# Substitutions in a minibinder against an ArsC family reductase

The target is an ArsC family reductase from Pseudomonadota.

Target sequence: MTVLLYGIPNCDTVKKARTWLDANGVAYTFHDFKKQGVDEAMLRGWLKHVPLATLLNRKGTTWRTLSDADKARAEQEAGAIALMQQSPSLIKRPVLAHDGKVMVGFSADQYAGQF

Starting binder sequence: GRKKINALIKVLKRLVNKPSKEVKKVLKKVLKEAELSDDDDEIVQLQDLLIKELMKVKKEINKNDKKILREVGKELSKLGDPKFLEKLEKKVFQ

This is the structural model for those sequences.
């Protein structure tokens, strides 16, 4: 089944994931959030497999500088989806989707276990 | 790792007081957020913050400010999205 890797290519964590996949002979398709966008169906698909708290990046600069109103909206899935579409840095990255499984972030151990 | 964050902080500290009042406020905000950042992956977010805040004061950006901001933009392009300076020129200066 196709391996789909999503993220922002200039992030070190995404580069580490791509380097690992390449070194281990895993073919994948990369989706660049900033160039190709983030649609609602994509986010809702991932949220069937991982909780919102796992997908939503609340530790970075983009989160810290949101208005209080926007932070409150992110408590609900629909609001969080809207915010992640507007500001892809609010999505923890990379996201790897393969064979009905979704992994968020990069761990060489987790990737080795998957492949 | 915070190597890229620390490099950004050094550049911002050198340049933060050189531009006009409104741009100085923006650079101080970005510097504050950089100091709070834990991880070099936040560089892209800091690039986005800089654009967002500069758009709010776009009309106040003078010629000297643009010179300073191009210097910051060149350094940020080395640390994060390499097309950042192009984005700054297109969205903020045009």
């Amino acid at each position: 089944m196709t391996v789909l890797l999503y993220g922002i290519p200039n992030c070190d964590t995404v580069k580490k994931a791509r380097t690992w996949l390449d070194a281990n002979g895993v073919a994948y398709t990369f989706h660049d959030f900033k160039k190709q966008g983030v649609d609602e169906a994509m986010l809702r698909g991932w949220l069937k497999h991982v909780p919102l708290a796992t997908l939503l990046n609340r530790k970075g600069t983009t989160w810290r500088t949101l208005s209080d109103a926007d932070k409150a909206r992110a408590e609900q899935e629909a609001g969080a989806i809207a915010l992640m579409q507007q500001s892809p840095s609010l999505i923890k990255r990379p996201v790897l989707a393969h064979d009905g499984k979704v992994m968020v972030g990069f761990s060489a151990d987790q990737y080795a276990g998957q492949f | 790792g915070r190597k890229k964050i620390n490099a950004l902080i050094k550049v911002l500290k050198r340049l933060v007081n050189k531009p006009s009042k409104e741009v100085k406020k923006v650079l101080k905000k970005v510097l504050k957020e950089a100091e709070l950042s834990d991880d070099d992956d936040e560089i892209v977010q800091l690039q986005d913050l800089l654009i967002k805040e500069l758009m709010k004061v776009k009309k106040e950006i003078n010629k000297n400010d643009k010179k300073i901001l191009r210097e910051v933009g060149k350094e940020l392009s080395k640390l994060g999205d390499p097309k950042f300076l192009e984005k700054l020129e297109k969205k903020v200066f045009q």

All structures and effects on binding described here are computed, and none has been tested by experiment.

## 1. L46I

Binder L46, in helix 3, rests against target T61. With isoleucine in its place, the modelled interaction becomes much weaker. The variant has no reliable pose, so its contacts are unknown. Isoleucine is as hydrophobic as leucine but branches closer to the backbone, which may suit the helix or the fit against the threonine less well.

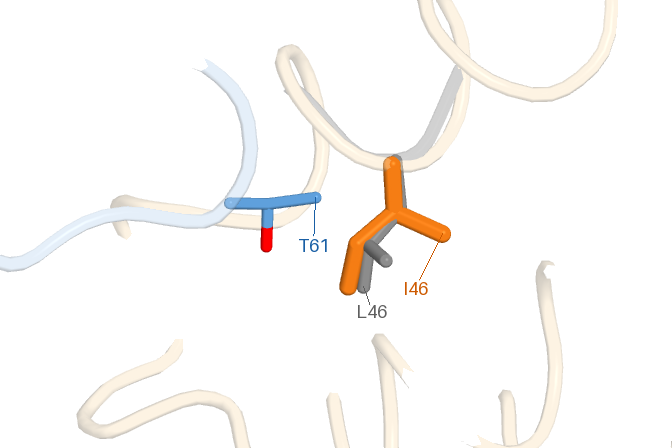
L46I overlaid on the earlier pose beside target T61, with the old side chain in gray, the new one in orange and target residues in blue. Dashes in these pictures mark polar contacts in a single prediction; the text counts only contacts that most of the models share.

## 2. S37R/K87R

Binder S37, in a loop, hydrogen-bonds to target T61 and R64, while binder K87, in helix 5, lies near the like-charged target K34. Two arginines weaken the predicted interaction sharply and leave the pose uncertain. The first could crowd and repel target R64, although its effect cannot be separated from that of the second.

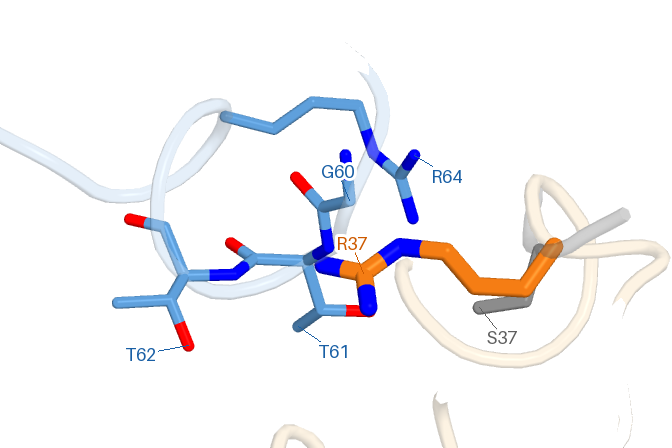
S37R overlaid on the earlier pose, with target G60, T61, T62 and R64.

## 3. E42Q

In helix 3, binder E42 lies against target G60, hydrogen-bonds to the backbone and side chain of target T61, and forms a salt bridge with target R64. Glutamine makes the modelled interaction far weaker, and no dependable pose emerges. Since the two side chains are nearly the same size, the negative charge is probably what matters.

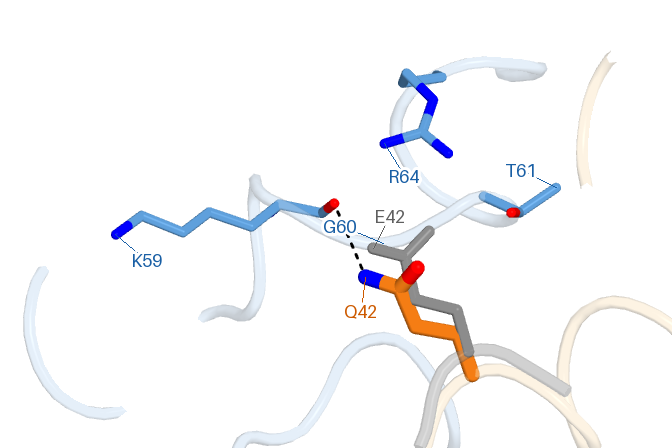
E42Q beside target K59, G60, T61 and R64.

## 4. E42R/K87E

This round reverses two binder charges: E42, which pairs with target R64, and K87, which sits near target K34. Predicted binding falls steeply, and the binder cannot be placed with confidence. Repulsion between the new arginine and target R64 plausibly outweighs any benefit at the other position.

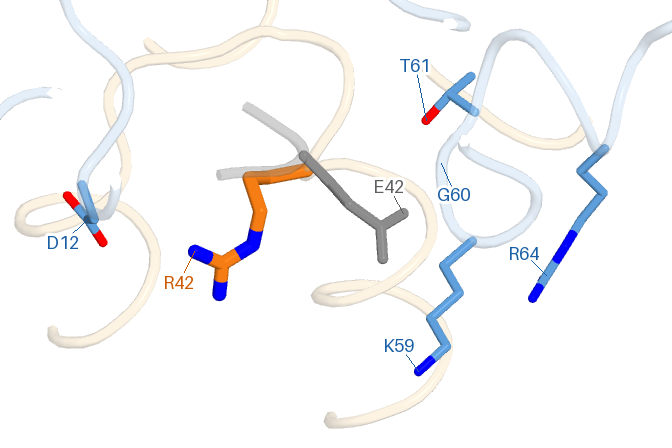
E42R with target D12, K59, G60, T61 and R64.

## 5. D41F/D48Q

Binder D41, in helix 3, touches target C11 and the like-charged D12, and hydrogen-bonds to the target backbone at D12 and T13 and to the T13 side chain. Farther along the helix, binder D48 forms a salt bridge with target K34. The modelled interaction is much weaker after both substitutions. No pose is trustworthy, but phenylalanine cannot make aspartate's hydrogen bonds and glutamine cannot make its salt bridge, so either could be responsible.

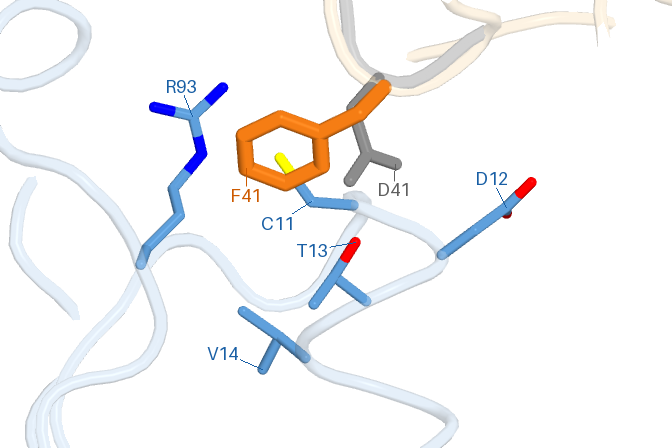
D41F overlaid on the earlier pose, among target C11, D12, T13 and R93.

## 6. D41P/V44I

Proline replaces binder D41, the partner of target D12 and T13, and isoleucine replaces binder V44, which grazes target I8, N10, C11, K34 and S89 from helix 3. The result is a weaker modelled interaction, with no settled pose. Losing the aspartate's hydrogen bonds is one likely cost, and the bulkier isoleucine may be another.

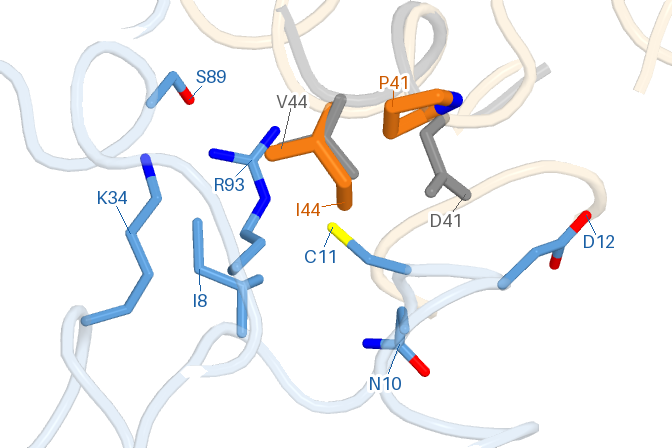
D41P/V44I with target I8, N10, C11, D12, K34 and S89.

## 7. D48L

Here binder D48, the salt-bridge partner of target K34, changes alone. Leucine weakens the predicted interaction. Its contacts cannot be established, but the loss suggests that a carboxylate serves better than a hydrocarbon beside this lysine.

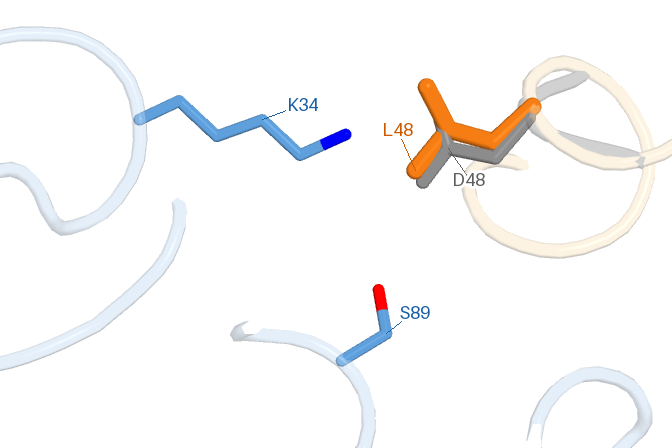
D48L overlaid on the earlier pose, near target K34 and S89.

## 8. L46H/D48Q

Binder L46 leans on target T61, and binder D48 pairs with target K34. With histidine and glutamine at these positions, the modelled interaction weakens greatly and the binding geometry is unclear. Poorer nonpolar packing and the missing charge may both contribute.

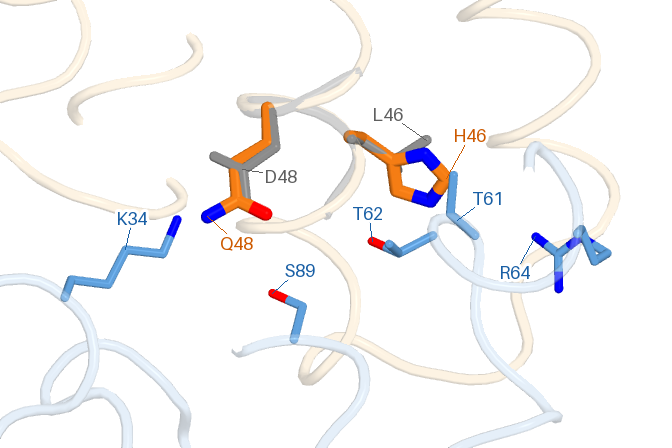
L46H/D48Q overlaid on the earlier pose, with target K34, T61, T62 and R64.

## 9. E33A

From helix 2, binder E33 lies across target T61 and T65 and holds target R64 through a salt bridge and a backbone hydrogen bond. Trimming it to alanine leaves a far weaker predicted interaction and no reliable pose. A methyl group presumably cannot reach enough of this target helix.

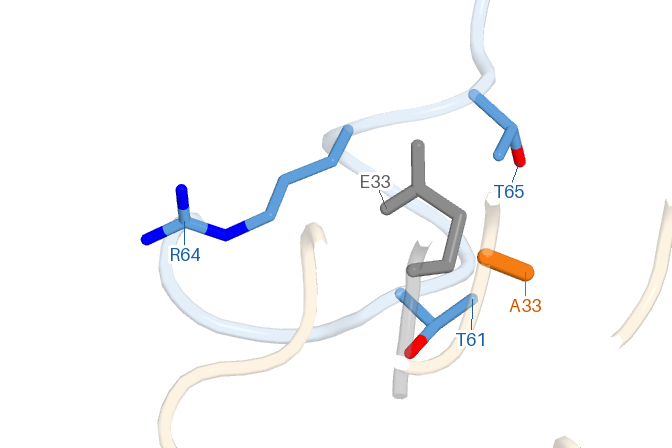
E33A opposite target T61, R64 and T65.

## 10. E33D

Aspartate keeps the charge of binder E33 while shortening the side chain that meets target T61, R64 and T65. Again the modelled interaction is much weaker. The pose is uncertain, but charge alone appears insufficient here, and length probably counts.

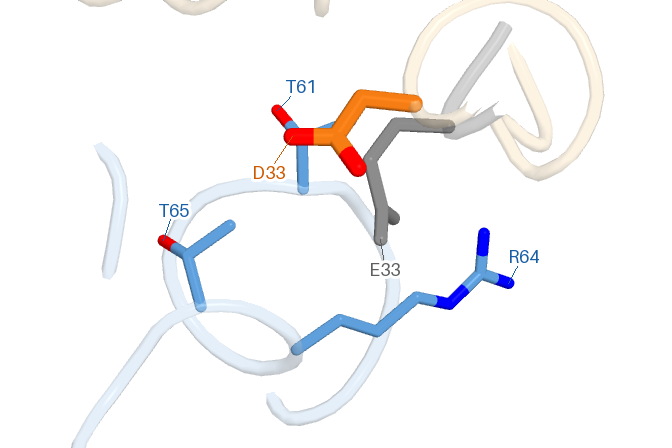
E33D opposite target T61, R64 and T65.

## 11. L36H/D41H

Histidines replace binder L36, which brushes target R64 from helix 2, and binder D41, which hydrogen-bonds to target D12 and T13. Predicted binding drops sharply, so the starting sequence remains the best design so far. There is no dependable pose to inspect. Histidine may be a poor stand-in for a carboxylate facing backbone NH groups, though the paired change prevents a firm assignment.

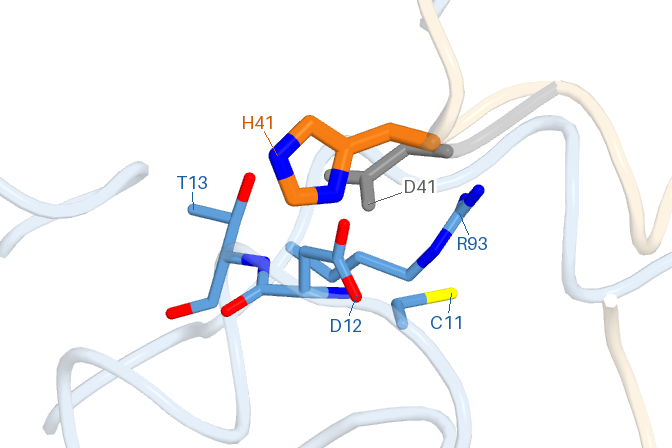
D41H overlaid on the earlier pose, with target C11, D12, T13 and R93.

## 12. E33Q/Q45E

Binder E33 contacts target T61 and T65 and pairs with target R64. Binder Q45, in helix 3, nestles against target G60, T61 and S89, hydrogen-bonding to the target backbone at T61 and T62 and to the T62 side chain. Exchanging acid and amide makes the modelled interaction much stronger, and both substitutions are carried forward.

Binder Q33 retains the packing and backbone bond, with a hydrogen bond to target R64 replacing the salt bridge. Binder E45 keeps the glutamine's contacts and adds a salt bridge to target R93. Nearby, binder D41 gains packing against target T13 and a backbone hydrogen bond to target R93, and binder V44 settles against target C11. The new ion pair is a plausible source of the gain, but neither substitution is tested alone.

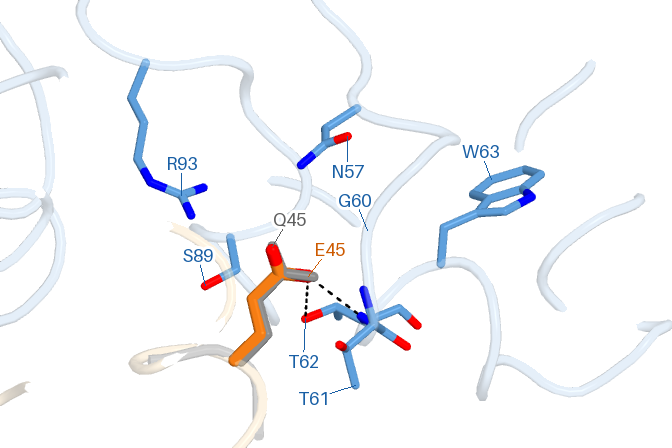
Q45E among target N57, G60, T61, T62, S89 and R93.

## 13. L36D/P82E

Binder L36 has only glancing contact with target R64, as does the binder's loop residue P82 with target N10. Making both acidic gives a weaker modelled interaction than that of the best design so far. Binder D36 still scarcely reaches the arginine, and binder E82 finds no steady partner. These contacts do little to explain the loss, though removing proline may loosen the loop.

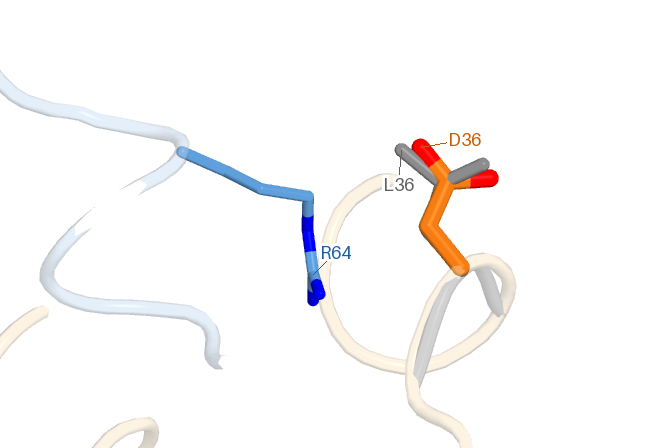
L36D beside target R64.

## 14. L36E

Binder L36, at the fringe of target R64, now becomes glutamate. The predicted interaction is essentially unchanged, and leucine stays. Binder E36 does form a salt bridge with the arginine, but its attraction may only repay the cost of displacing water and ordering two flexible side chains.

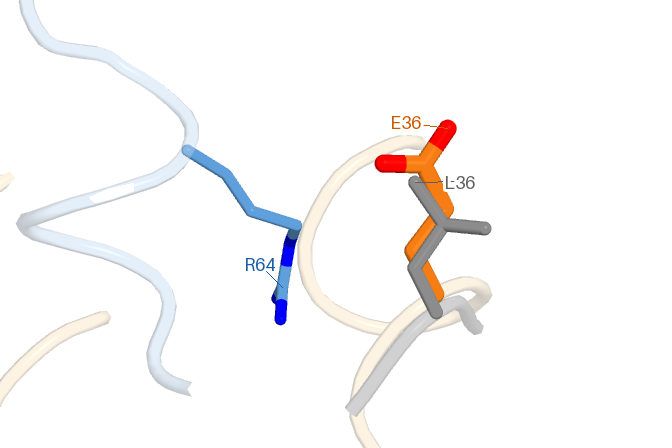
L36E beside target R64.

## 15. E42D

Aspartate shortens binder E42, which touches target G60, hydrogen-bonds to target T61 and pairs with target R64. The modelled interaction strengthens greatly, making this variant the best design so far.

Binder D42 preserves all those contacts and also presses against target T61. Binder E45 gives up its packing on that threonine but gains a hydrogen bond to target N57, and binder K87 is no longer close to target K34. The shorter acid probably holds the same polar network with less flexibility and a snugger fit. Together with E42Q, this suggests that the position needs a negative charge on a short side chain.

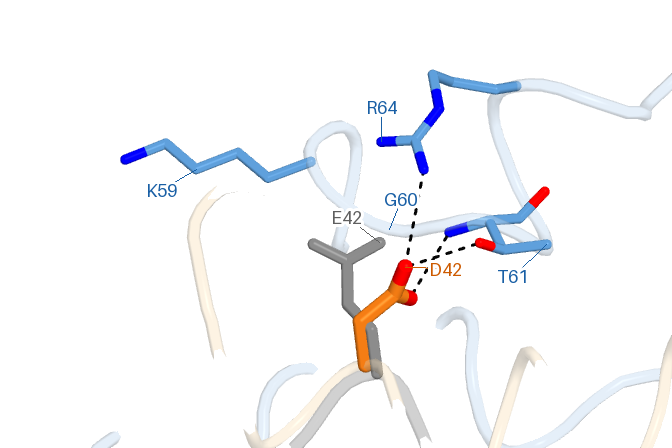
E42D with target K59, G60, T61 and R64.

## 16. V44Y

In the best design so far, binder V44 fits against target I8, N10 and C11. Tyrosine leaves the predicted interaction far weaker. It touches target N10 and C11 and hydrogen-bonds to the N10 backbone, while binder D41 gains packing against target D12, but the contact with target I8 disappears. The ring may be too large for the space that valine fills.

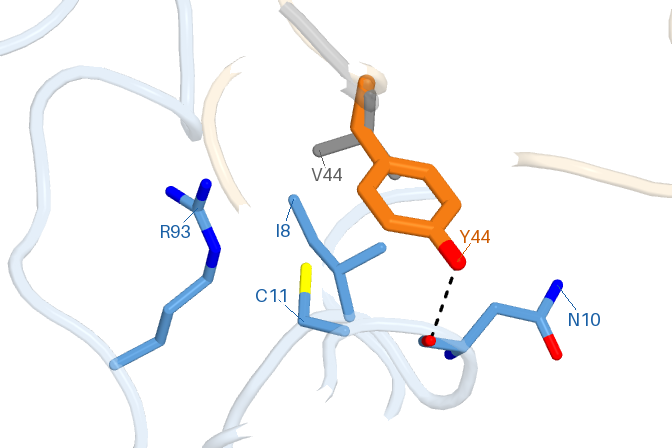
V44Y among target I8, N10, C11 and R93.

## 17. L46S/G80S

Binder L46 rests on target T61, whereas binder G80, in helix 4, only skims target N10. With serine at both sites, the modelled interaction becomes much weaker.

Binder S46 has no stable target contact, and binder Q33 loses its hydrogen bonds to target R64 and its packing on target T65. Binder S80 makes backbone-mediated hydrogen bonds with target N10 and K15, binder D38 pairs with target R64, and binder E45 bonds to target S89. These additions apparently fail to compensate. The leucine may support the neighboring contacts, although G80S could carry its own cost.

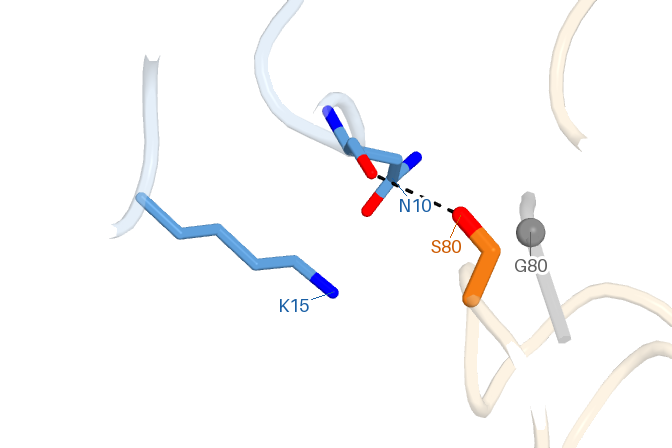
G80S near target N10 and K15.

## 18. K4R/L36N

Binder K4, in helix 1, forms a salt bridge with target D12 near the like-charged target K15, and binder L36 now lies against target R64. Predicted binding is much weaker for the double substitution. Yet binder R4 keeps the salt bridge, binder N36 keeps the packing, and binder D41 gains packing against target D12. The contacts leave this result unexplained.

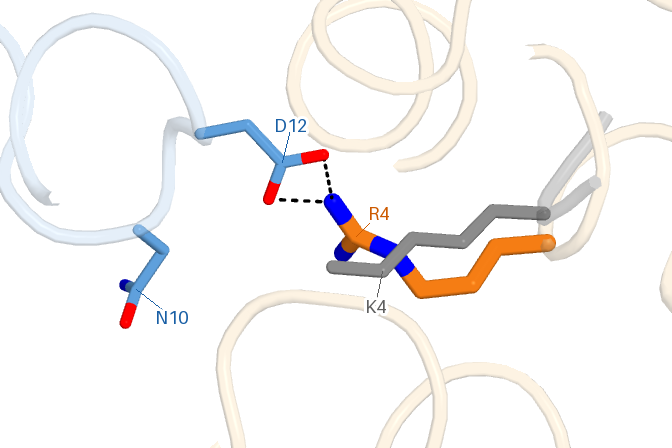
K4R near target N10 and D12.

## 19. K4H

Binder K4, the ionic partner of target D12, changes alone to histidine. The modelled interaction weakens sharply. Binder H4 hardly reaches the aspartate, probably because it is shorter and mostly uncharged at neutral pH, and the lost salt bridge may account for this decline.

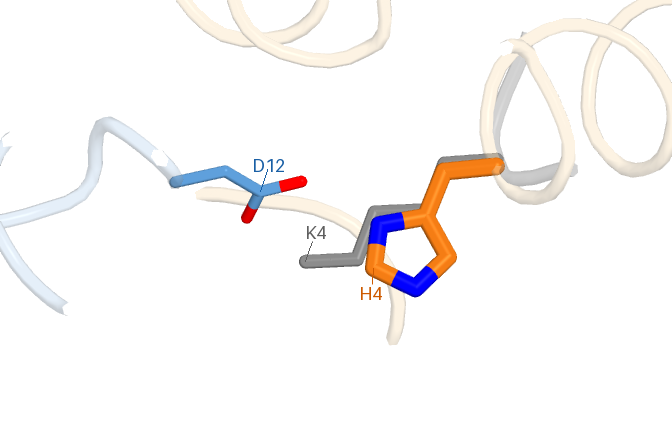
K4H beside target D12.

## What the target favors

The best design overall comes from round 15 and carries E33Q/E42D/Q45E. Its interface is confidently modelled, and its predicted interaction is much stronger than that of the starting binder.

Final binder sequence: GRKKINALIKVLKRLVNKPSKEVKKVLKKVLKQAELSDDDDDIVELQDLLIKELMKVKKEINKNDKKILREVGKELSKLGDPKFLEKLEKKVFQ

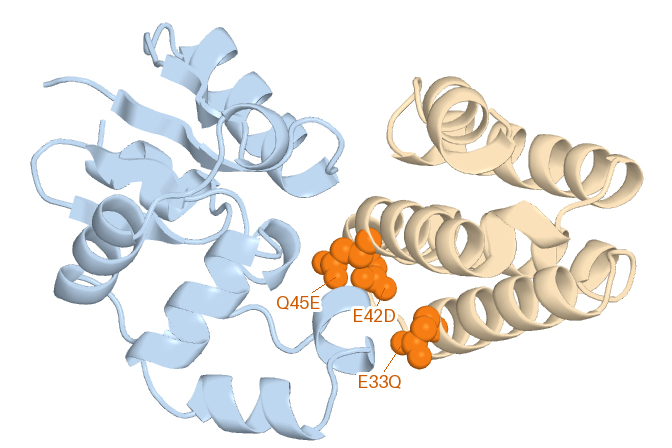
The final complex, with the target in pale blue, the binder in pale orange and the side chains changed by E33Q/E42D/Q45E as orange spheres.

The predictions favor a row of acids on binder helix 3, each matched to its site. Binder D41 meets the target backbone at D12 and T13, the short binder D42 engages target T61 and R64, binder E45 links target N57, T61, T62 and R93, and binder D48 pairs with target K34. The evidence is most direct for binder positions 42 and 48, which are each changed alone.

Around these acids, the models favor a close fit: a compact valine at binder position 44 against target I8, N10 and C11, leucine at binder position 46 against target T61, and a polar side chain of glutamine's length at binder position 33, reaching target R64 and T65. Lysine is preferred at binder position 4, opposite target D12. Binder S37 and L36 also meet target R64, and the untested binder L49 covers target T61 and T65.

The predictions argue against removing the helix 3 carboxylates, shortening binder residue 33, placing a large ring at binder position 44 or reshaping binder L46, even conservatively. An extra hydrogen bond or salt bridge is no assurance of a stronger modelled interaction: the gains here come from modest changes that extend the polar network while largely preserving the packing around it.